# Editing an antibody against an Arthrobacter ABM domain protein

The target is an ABM domain-containing protein from an unclassified Arthrobacter.

Target sequence: MFARVSTYQPGPDSSGAPTDDTVSRVLQLPGCLGIYYLLGKDSKSLSITLWEDEAALAGSQEAAAKIRTETSAEQHMQILGVEEFEVLTRQLKD

Starting antibody Fv, numbered sequentially along each chain: VH: QVQLQQPGAELVRPGASVKLSCKASGYDFDKFFMNWFKQRPDQGLEWIGRIKPLVGSTHYNQKFKDKAILTVDRSSSTAYMQLSSLTSEDSAVYYCTRLFFGLRPEYTSSYWGQGTSVTVSS VL: DVVMTQTPLSLPVSLGDQASISCRSSQTLVDSNGNTYLHWYLQKPGQSPKLLIYKASNRASGVPDRFSGSGSGTDFTLKISRVEAEDLGVYFCSQSHEFPMTFGGGTKLEIK

Predicted structure:
Amino acid sequence: MFARVSTYQPGPDSSGAPTDDTVSRVLQLPGCLGIYYLLGKDSKSLSITLWEDEAALAGSQEAAAKIRTETSAEQHMQILGVEEFEVLTRQLKD
Amino acid sequence: QVQLQQPGAELVRPGASVKLSCKASGYDFDKFFMNWFKQRPDQGLEWIGRIKPLVGSTHYNQKFKDKAILTVDRSSSTAYMQLSSLTSEDSAVYYCTRLFFGLRPEYTSSYWGQGTSVTVSS
Amino acid sequence: DVVMTQTPLSLPVSLGDQASISCRSSQTLVDSNGNTYLHWYLQKPGQSPKLLIYKASNRASGVPDRFSGSGSGTDFTLKISRVEAEDLGVYFCSQSHEFPMTFGGGTKLEIK
Repeated sequence: MFARVSTYQPGPDSSGAPTDDTVSRVLQLPGCLGIYYLLGKDSKSLSITLWEDEAALAGSQEAAAKIRTETSAEQHMQILGVEEFEVLTRQLKD
Repeated sequence: QVQLQQPGAELVRPGASVKLSCKASGYDFDKFFMNWFKQRPDQGLEWIGRIKPLVGSTHYNQKFKDKAILTVDRSSSTAYMQLSSLTSEDSAVYYCTRLFFGLRPEYTSSYWGQGTSVTVSS
Repeated sequence: DVVMTQTPLSLPVSLGDQASISCRSSQTLVDSNGNTYLHWYLQKPGQSPKLLIYKASNRASGVPDRFSGSGSGTDFTLKISRVEAEDLGVYFCSQSHEFPMTFGGGTKLEIK
């Protein structure tokens, strides 16, 4: 399992939410297992997308970047960084 | 239709605190930032801060971070702003707003409450 | 903070005249995507601000086409081609490019 972590700064006039369309477009990408959308203090924001394997992560790069650029322009978000990780541990309480 | 309902007036004593309410309806309260503004006739409009109701995360104008505390009650779709240590400089109209200026008209919104007039009197 | 400077502070007009209101920001309001985060509001006595123009030149829903916004960078103009009685009140420019959001001091549009 792999993750892509994108860091954002939502602007003062941002809705503060991805649209349902944006979430749906990400979930339709081959090998996407899910998305977390996080908001911290002082408008610090992240998305975490989960991918079934490294090939799915790499194969999604262009489509994910297009969605990120379009959504950031729509939402007045600054893209601060994009990083990729292998998931070492995943435990969710039932 | 989107509505932001605020009480019309609050009369308070110097040194006290007041908790202003903003009841939202007609949209998904959890998903959008709720902004707060202060308006005085001699100082214009000032942004106080915003809160994301789903998570309770806040962002304050540095000028107001020791004056205002933003909270929500998600079950009643109500945002709150507590103002502390009130002085005559806090006498103003306070607005809650939902603002989003997207690229497409259907994602662009500017919804304002009717404002609460706070009067701090000795 | 981004300083927003409006001129004039008071603008007396006759009904049917063209009106022009200027707004200047202390720094650019254009982001890396080319979007301009300058907005115009009208506030009538006892009412909340009403959005007229967003992102420099886009009319908000229900705003008549006699209102137009122009400018880029740091210098912006709101024009009203033929002033009507319902247009009277205080006009504010605002920026949402940088935190904190800031507003101009207002321009009162009033009858001569």

All structures and binding effects here are computed by a model, not measured.

## The light-chain loops

Light-chain F99, in CDR-L3, rests against target G11 and P12. Should F99->W be considered a gain-of-binding variant?

Prediction: yes, it gains binding. Tryptophan keeps those contacts, reaches target S43 and hydrogen-bonds to the target's P10 backbone. Its larger ring and its NH donor, which phenylalanine lacks, probably both help. This candidate becomes the template.

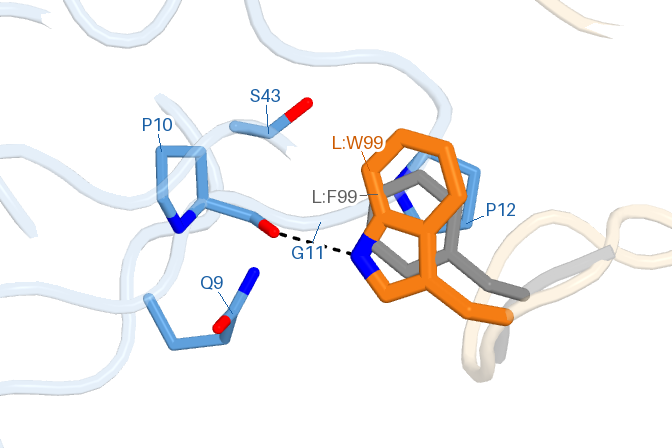
Light-chain F99->W, with the old side chain gray, the new one orange, and target Q9, P10, G11, P12 and S43 blue. The close-ups each come from a single predicted structure, whose polar contacts are dashed; the text counts only contacts that most of the models share.

Light-chain Y37, in CDR-L1, lies against target D13 and H76. Would Y37->A be considered an affinity-maturing change?

Prediction: no, it erodes affinity sharply. Alanine only grazes D13 and loses H76. Removing the ring likely leaves a gap where these two stretches of the target meet.

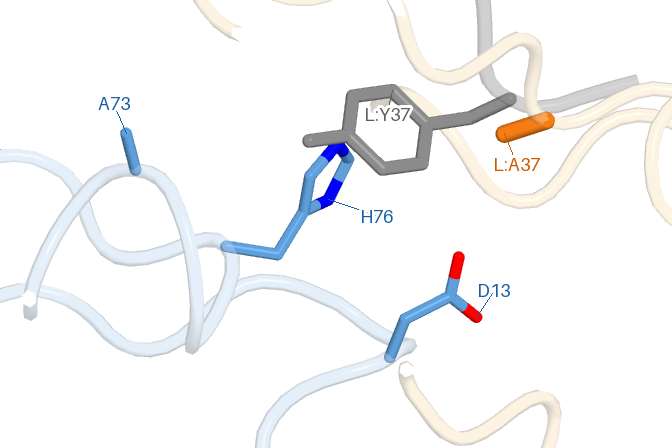
Light-chain Y37->A with target D13, A73 and H76.

## Around target S43 and A73

Heavy-chain H59, in CDR-H2, sits against target D42 and hydrogen-bonds to its backbone and to target S43. Good or bad for binding: H59->R?

Prediction: very bad. Arginine merely brushes target Q9 and S43, and the backbone bond between heavy-chain T58 and D42 also goes. Despite the nearby acid, no salt bridge forms, suggesting that fit matters more here than charge.

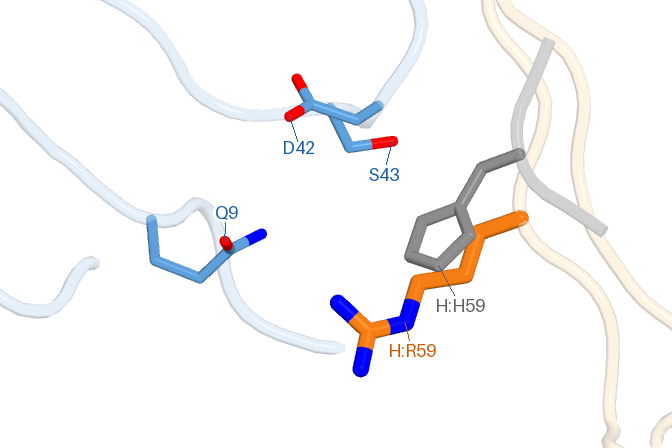
Heavy-chain H59->R near target Q9, D42 and S43.

Light-chain N35, in CDR-L1, makes only glancing contact with target A73. Does N35->F count as a gain-of-binding variant?

Prediction: no, binding is about neutral. Phenylalanine is just as marginal against A73, so the ring apparently finds little to cover. The template keeps asparagine.

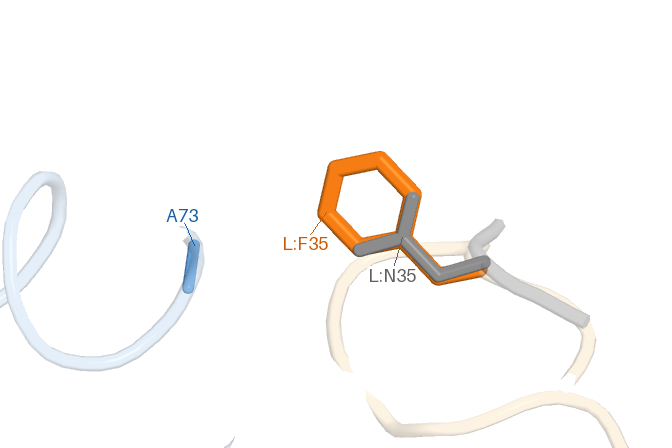
Light-chain N35->F beside target A73.

## CDR-H3 between the target's loop and helix

Heavy-chain F100 leans on target loop residues D13, S14 and S15. Would F100->H mature affinity?

Prediction: yes, affinity improves. Histidine hydrogen-bonds to the backbones of target D13 and E74 while touching S15 and Q75. A polar ring seems to suit this spot, linking loop and helix, even though heavy-chain R104 loses its salt bridge to E74. The edit joins light-chain W99 in the template.

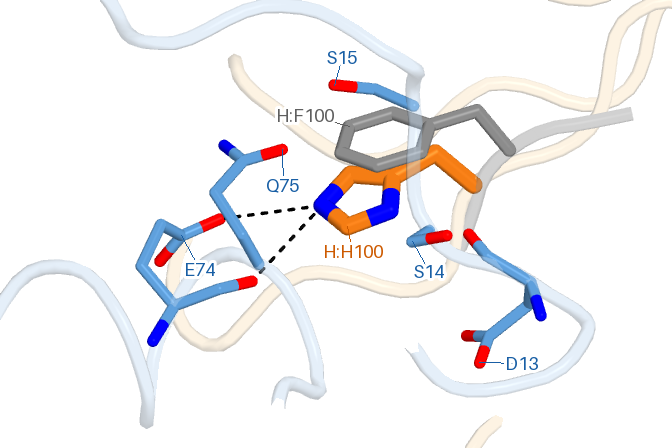
Heavy-chain F100->H among target D13, S14, S15, E74 and Q75.

Heavy-chain L99 scarcely reaches target D13. Is L99->R good or bad for binding?

Prediction: bad, by a wide margin. Arginine only skims target P12 and does not pair with D13. Heavy-chain R50 loses its bonds to target S14 and S43, so the long, charged side chain may be unsettling its neighbours.

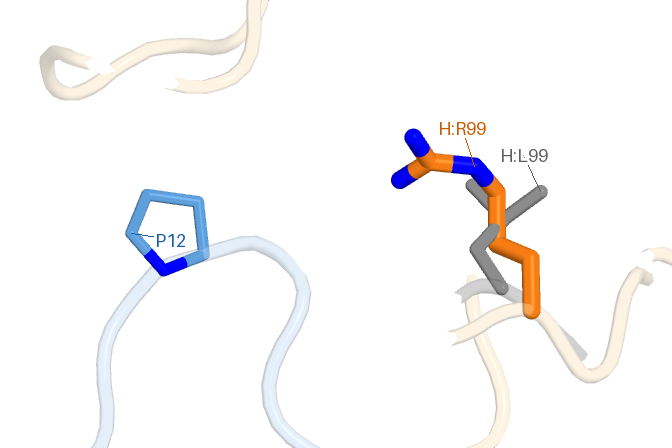
Heavy-chain L99->R near target P12.

Heavy-chain G102 just grazes target E74. Should G102->K be considered a gain-of-binding variant?

Prediction: no, it loses a great deal of binding. Lysine hardly engages target E74 or Q75, while heavy-chain R50 and H59 lose hydrogen bonds. Glycine may permit a loop shape that lysine cannot, though the contacts do not establish this.

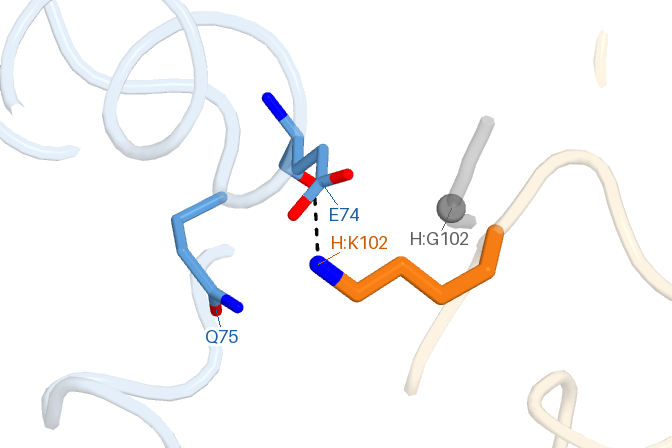
Heavy-chain G102->K beside target E74 and Q75.

## CDR-H2 along target L39 to S43

Heavy-chain H59 still touches target D42 and bonds to its backbone and to target S43. Would H59->N be an affinity-maturing change?

Prediction: no, it erodes affinity. Asparagine preserves the S43 bond but lets go of D42. An amide seems able to do only part of the histidine ring's job.

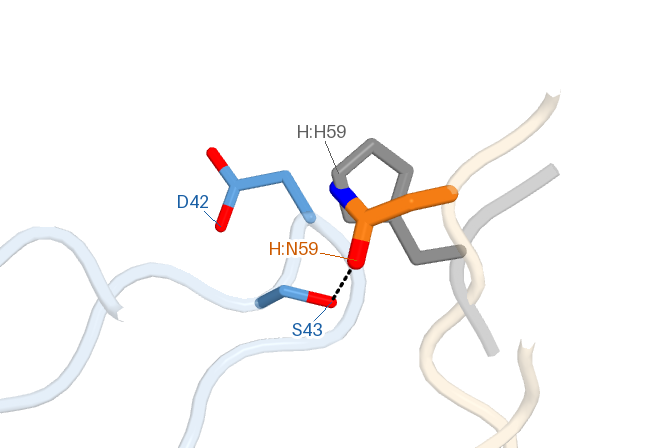
Heavy-chain H59->N with target D42 and S43.

Heavy-chain T58 has only slight contact with target D42 in this template. Good or bad for binding: T58->K?

Prediction: bad. Lysine comes only faintly into contact with target K41 and S43, and neighbouring heavy-chain H59 loses its bond to the D42 backbone. The added charge finds no partner and may disturb this part of CDR-H2.

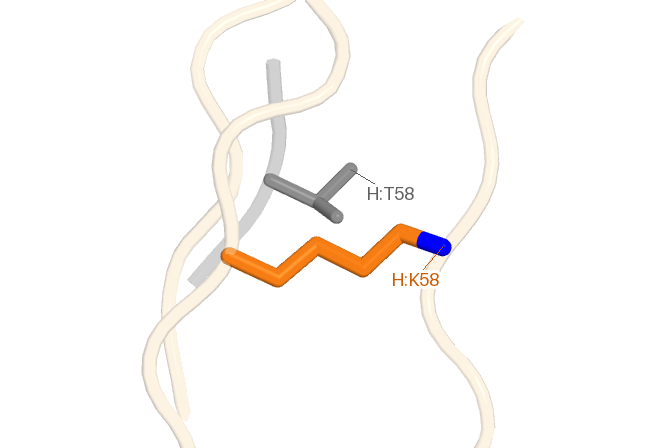
Heavy-chain T58->K, with no target residue close enough to be drawn.

Heavy-chain S57 rests on target L39. Is S57->M a gain-of-binding variant?

Prediction: no, it loses binding. Methionine covers more of the target, spanning L39, G40 and K41, but heavy-chain R50 loses bonds to target S14 and S43. The extra bulk may shift the antibody enough to cost more than it adds.

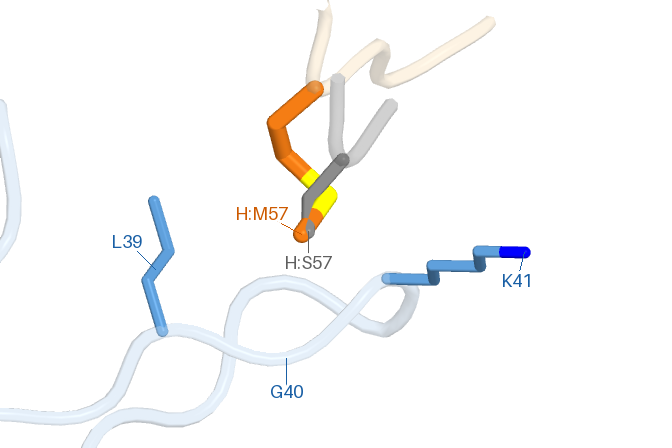
Heavy-chain S57->M against target L39, G40 and K41.

## CDR-L3 at target D13

Light-chain S96 nestles against target D13. Would S96->A be considered affinity-maturing?

Prediction: no, affinity falls. Alanine still touches D13, and its backbone bonds to target H76, but heavy-chain R50 loses bonds to target P12 and S14. Serine's hydroxyl, which bonds to D13 in the starting model, is plausibly the better neighbour for an acid.

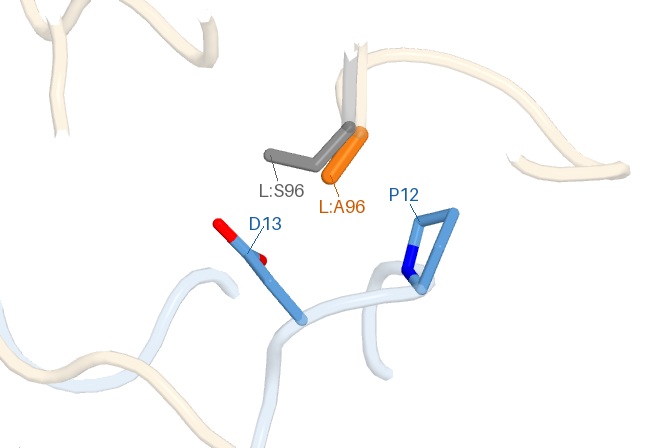
Light-chain S96->A with target P12 and D13.

The same serine can also lose its whole side chain, the part facing target D13. Good or bad for binding: light-chain S96->G?

Prediction: very bad. Glycine has only a trace of contact with target P12 and D13, and a new bond from light-chain H39 to D13 does not compensate. The steps from serine to alanine to glycine suggest that both the hydroxyl and the small side chain's bulk matter.

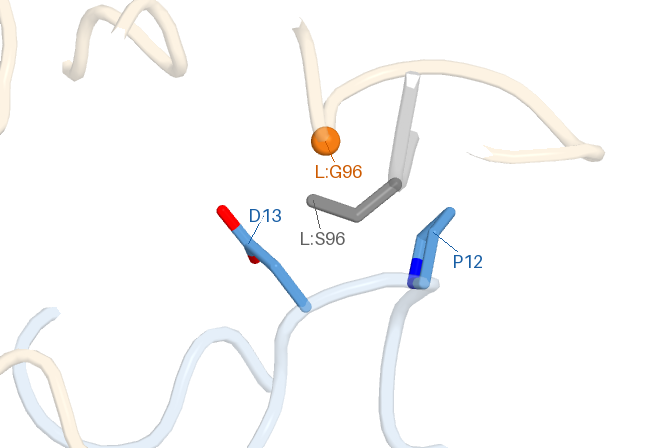
Light-chain S96->G with target P12 and D13.

## CDR-H3 at target E74

Heavy-chain Y107 contacts target T19 and E74. Should Y107->H be considered a gain-of-binding variant?

Prediction: no, binding is essentially unchanged. Histidine stays against E74 and adds a hydrogen bond to it, but gives up T19. The trade appears even, and tyrosine stays in the template.

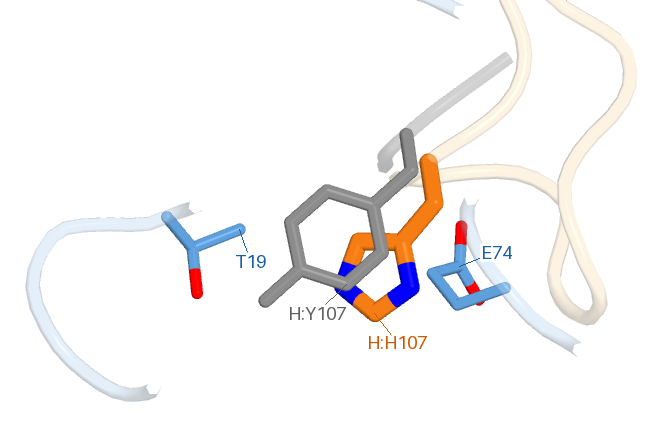
Heavy-chain Y107->H with target T19 and E74.

## CDR-H2 across the target's loop and strand

Heavy-chain R50 hydrogen-bonds to the backbones of target P12 and S14, and to the S14 and S43 side chains. Would R50->Y mature affinity?

Prediction: no, it erodes affinity severely. Tyrosine meets P12 and bonds to the target's G11 backbone, but arginine's network is gone, and heavy-chain H59 loses its hold on target D42. A rigid ring tipped with a hydroxyl probably cannot replace a flexible group rich in donors.

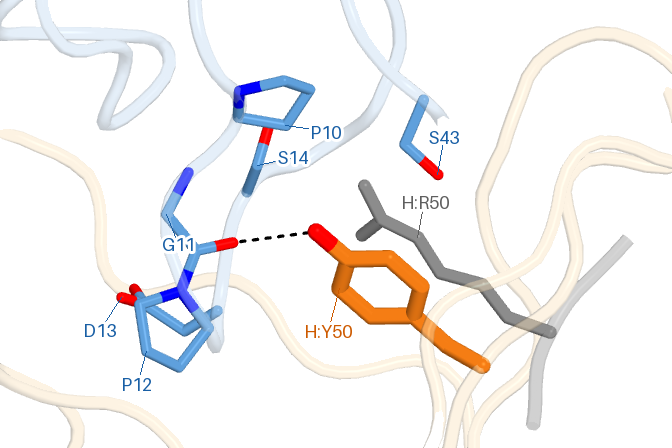
Heavy-chain R50->Y with target P10 through S14, and S43.

Heavy-chain R50 thus ties target P12 and S14 to S43. Is R50->H good or bad for binding?

Prediction: bad, though less so than tyrosine. Histidine retains the S43 bond but none to the loop. It is likely too short to span both.

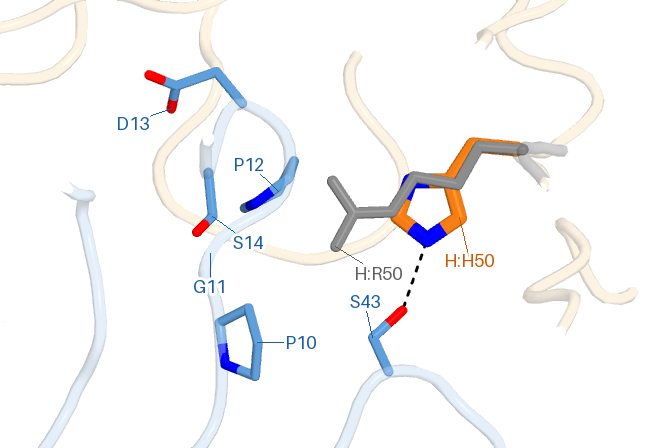
Heavy-chain R50->H with target P10 through S14, and S43.

Nearby, heavy-chain H59 holds target D42 and S43 through close contact and hydrogen bonds. Does H59->P qualify as a gain-of-binding variant?

Prediction: no, it loses binding heavily. Proline is left with faint contact to S43. It has no hydrogen-bond donor, and its constrained backbone may also distort this stretch of the antibody.

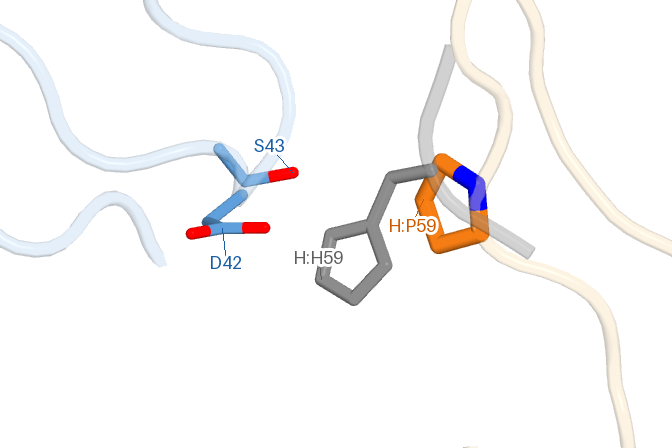
Heavy-chain H59->P near target D42 and S43.

Heavy-chain K52 bonds to the backbone of target G16 and lies along target L39. Would K52->Y be considered an affinity-maturing change?

Prediction: yes, it matures affinity. Tyrosine gives up the hydrogen bond and settles against both G16 and L39, while heavy-chain H59 sits closer against target S43. A flat ring probably covers this glycine and leucine patch better than a charged, flexible chain. The template takes on the edit.

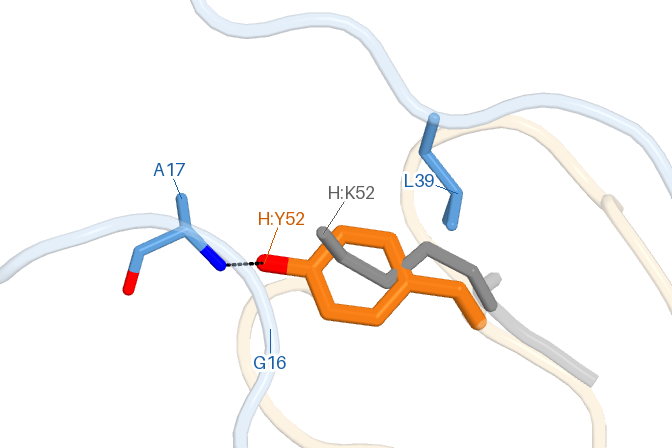
Heavy-chain K52->Y against target G16, A17 and L39.

Heavy-chain H59 now fits against both target D42 and S43, hydrogen-bonding to each. Good or bad for binding: H59->Y?

Prediction: bad. Tyrosine touches both residues but bonds to neither, and heavy-chain T58 loses its backbone bond to D42. Like arginine, asparagine and proline, it misses histidine's bond to the D42 backbone, which may be why all fall short.

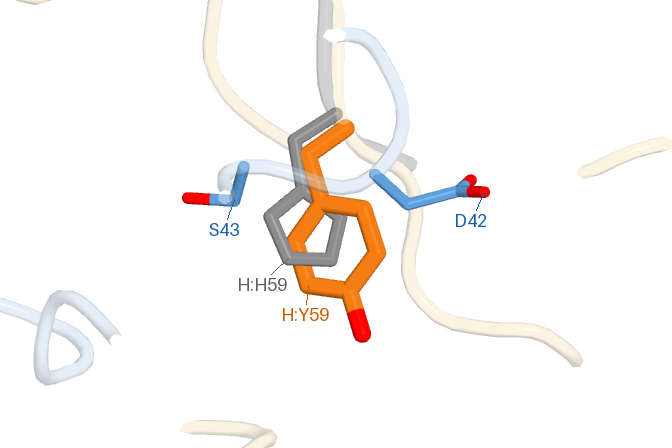
Heavy-chain H59->Y with target D42 and S43.

## The whole interface

The best design combines light-chain F99->W, heavy-chain F100->H and heavy-chain K52->Y. It is predicted to bind far better than the starting antibody, and its modelled interface is confident.

Final sequences: VH: QVQLQQPGAELVRPGASVKLSCKASGYDFDKFFMNWFKQRPDQGLEWIGRIYPLVGSTHYNQKFKDKAILTVDRSSSTAYMQLSSLTSEDSAVYYCTRLHFGLRPEYTSSYWGQGTSVTVSS VL: DVVMTQTPLSLPVSLGDQASISCRSSQTLVDSNGNTYLHWYLQKPGQSPKLLIYKASNRASGVPDRFSGSGSGTDFTLKISRVEAEDLGVYFCSQSHEWPMTFGGGTKLEIK

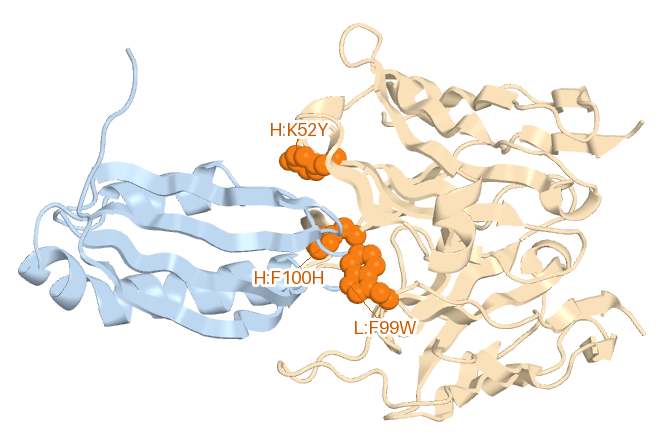
The final complex, with the target pale blue, the antibody pale orange and the side chains that differ from the start as orange spheres.

The predictions favor a binder that grips the target's P10 to G16 stretch and ties it to the surfaces on either side. Toward target D42 and S43, that means the long donor side chain of heavy-chain R50, the compact polar ring of heavy-chain H59 and the broad, hydrogen-bonding ring of light-chain W99. Toward the helix, it means a polar ring at heavy-chain 100, where histidine links target D13 and E74.

They also favor aromatic cover from heavy-chain Y52 over target G16 and L39, and from light-chain Y37 over target D13 and H76, with a small hydroxyl side chain at light-chain 96 beside D13. Light-chain 35 and heavy-chain 107 tolerate the edits tried.

Predicted binding suffers when heavy-chain R50 or H59 is replaced, when light-chain Y37 or S96 is trimmed, or when heavy-chain 57 grows to methionine. Avoid long positive side chains at heavy-chain 58, 59, 99 and 102 as well: the target has acids nearby, but none of these edits forms a salt bridge with them in the models.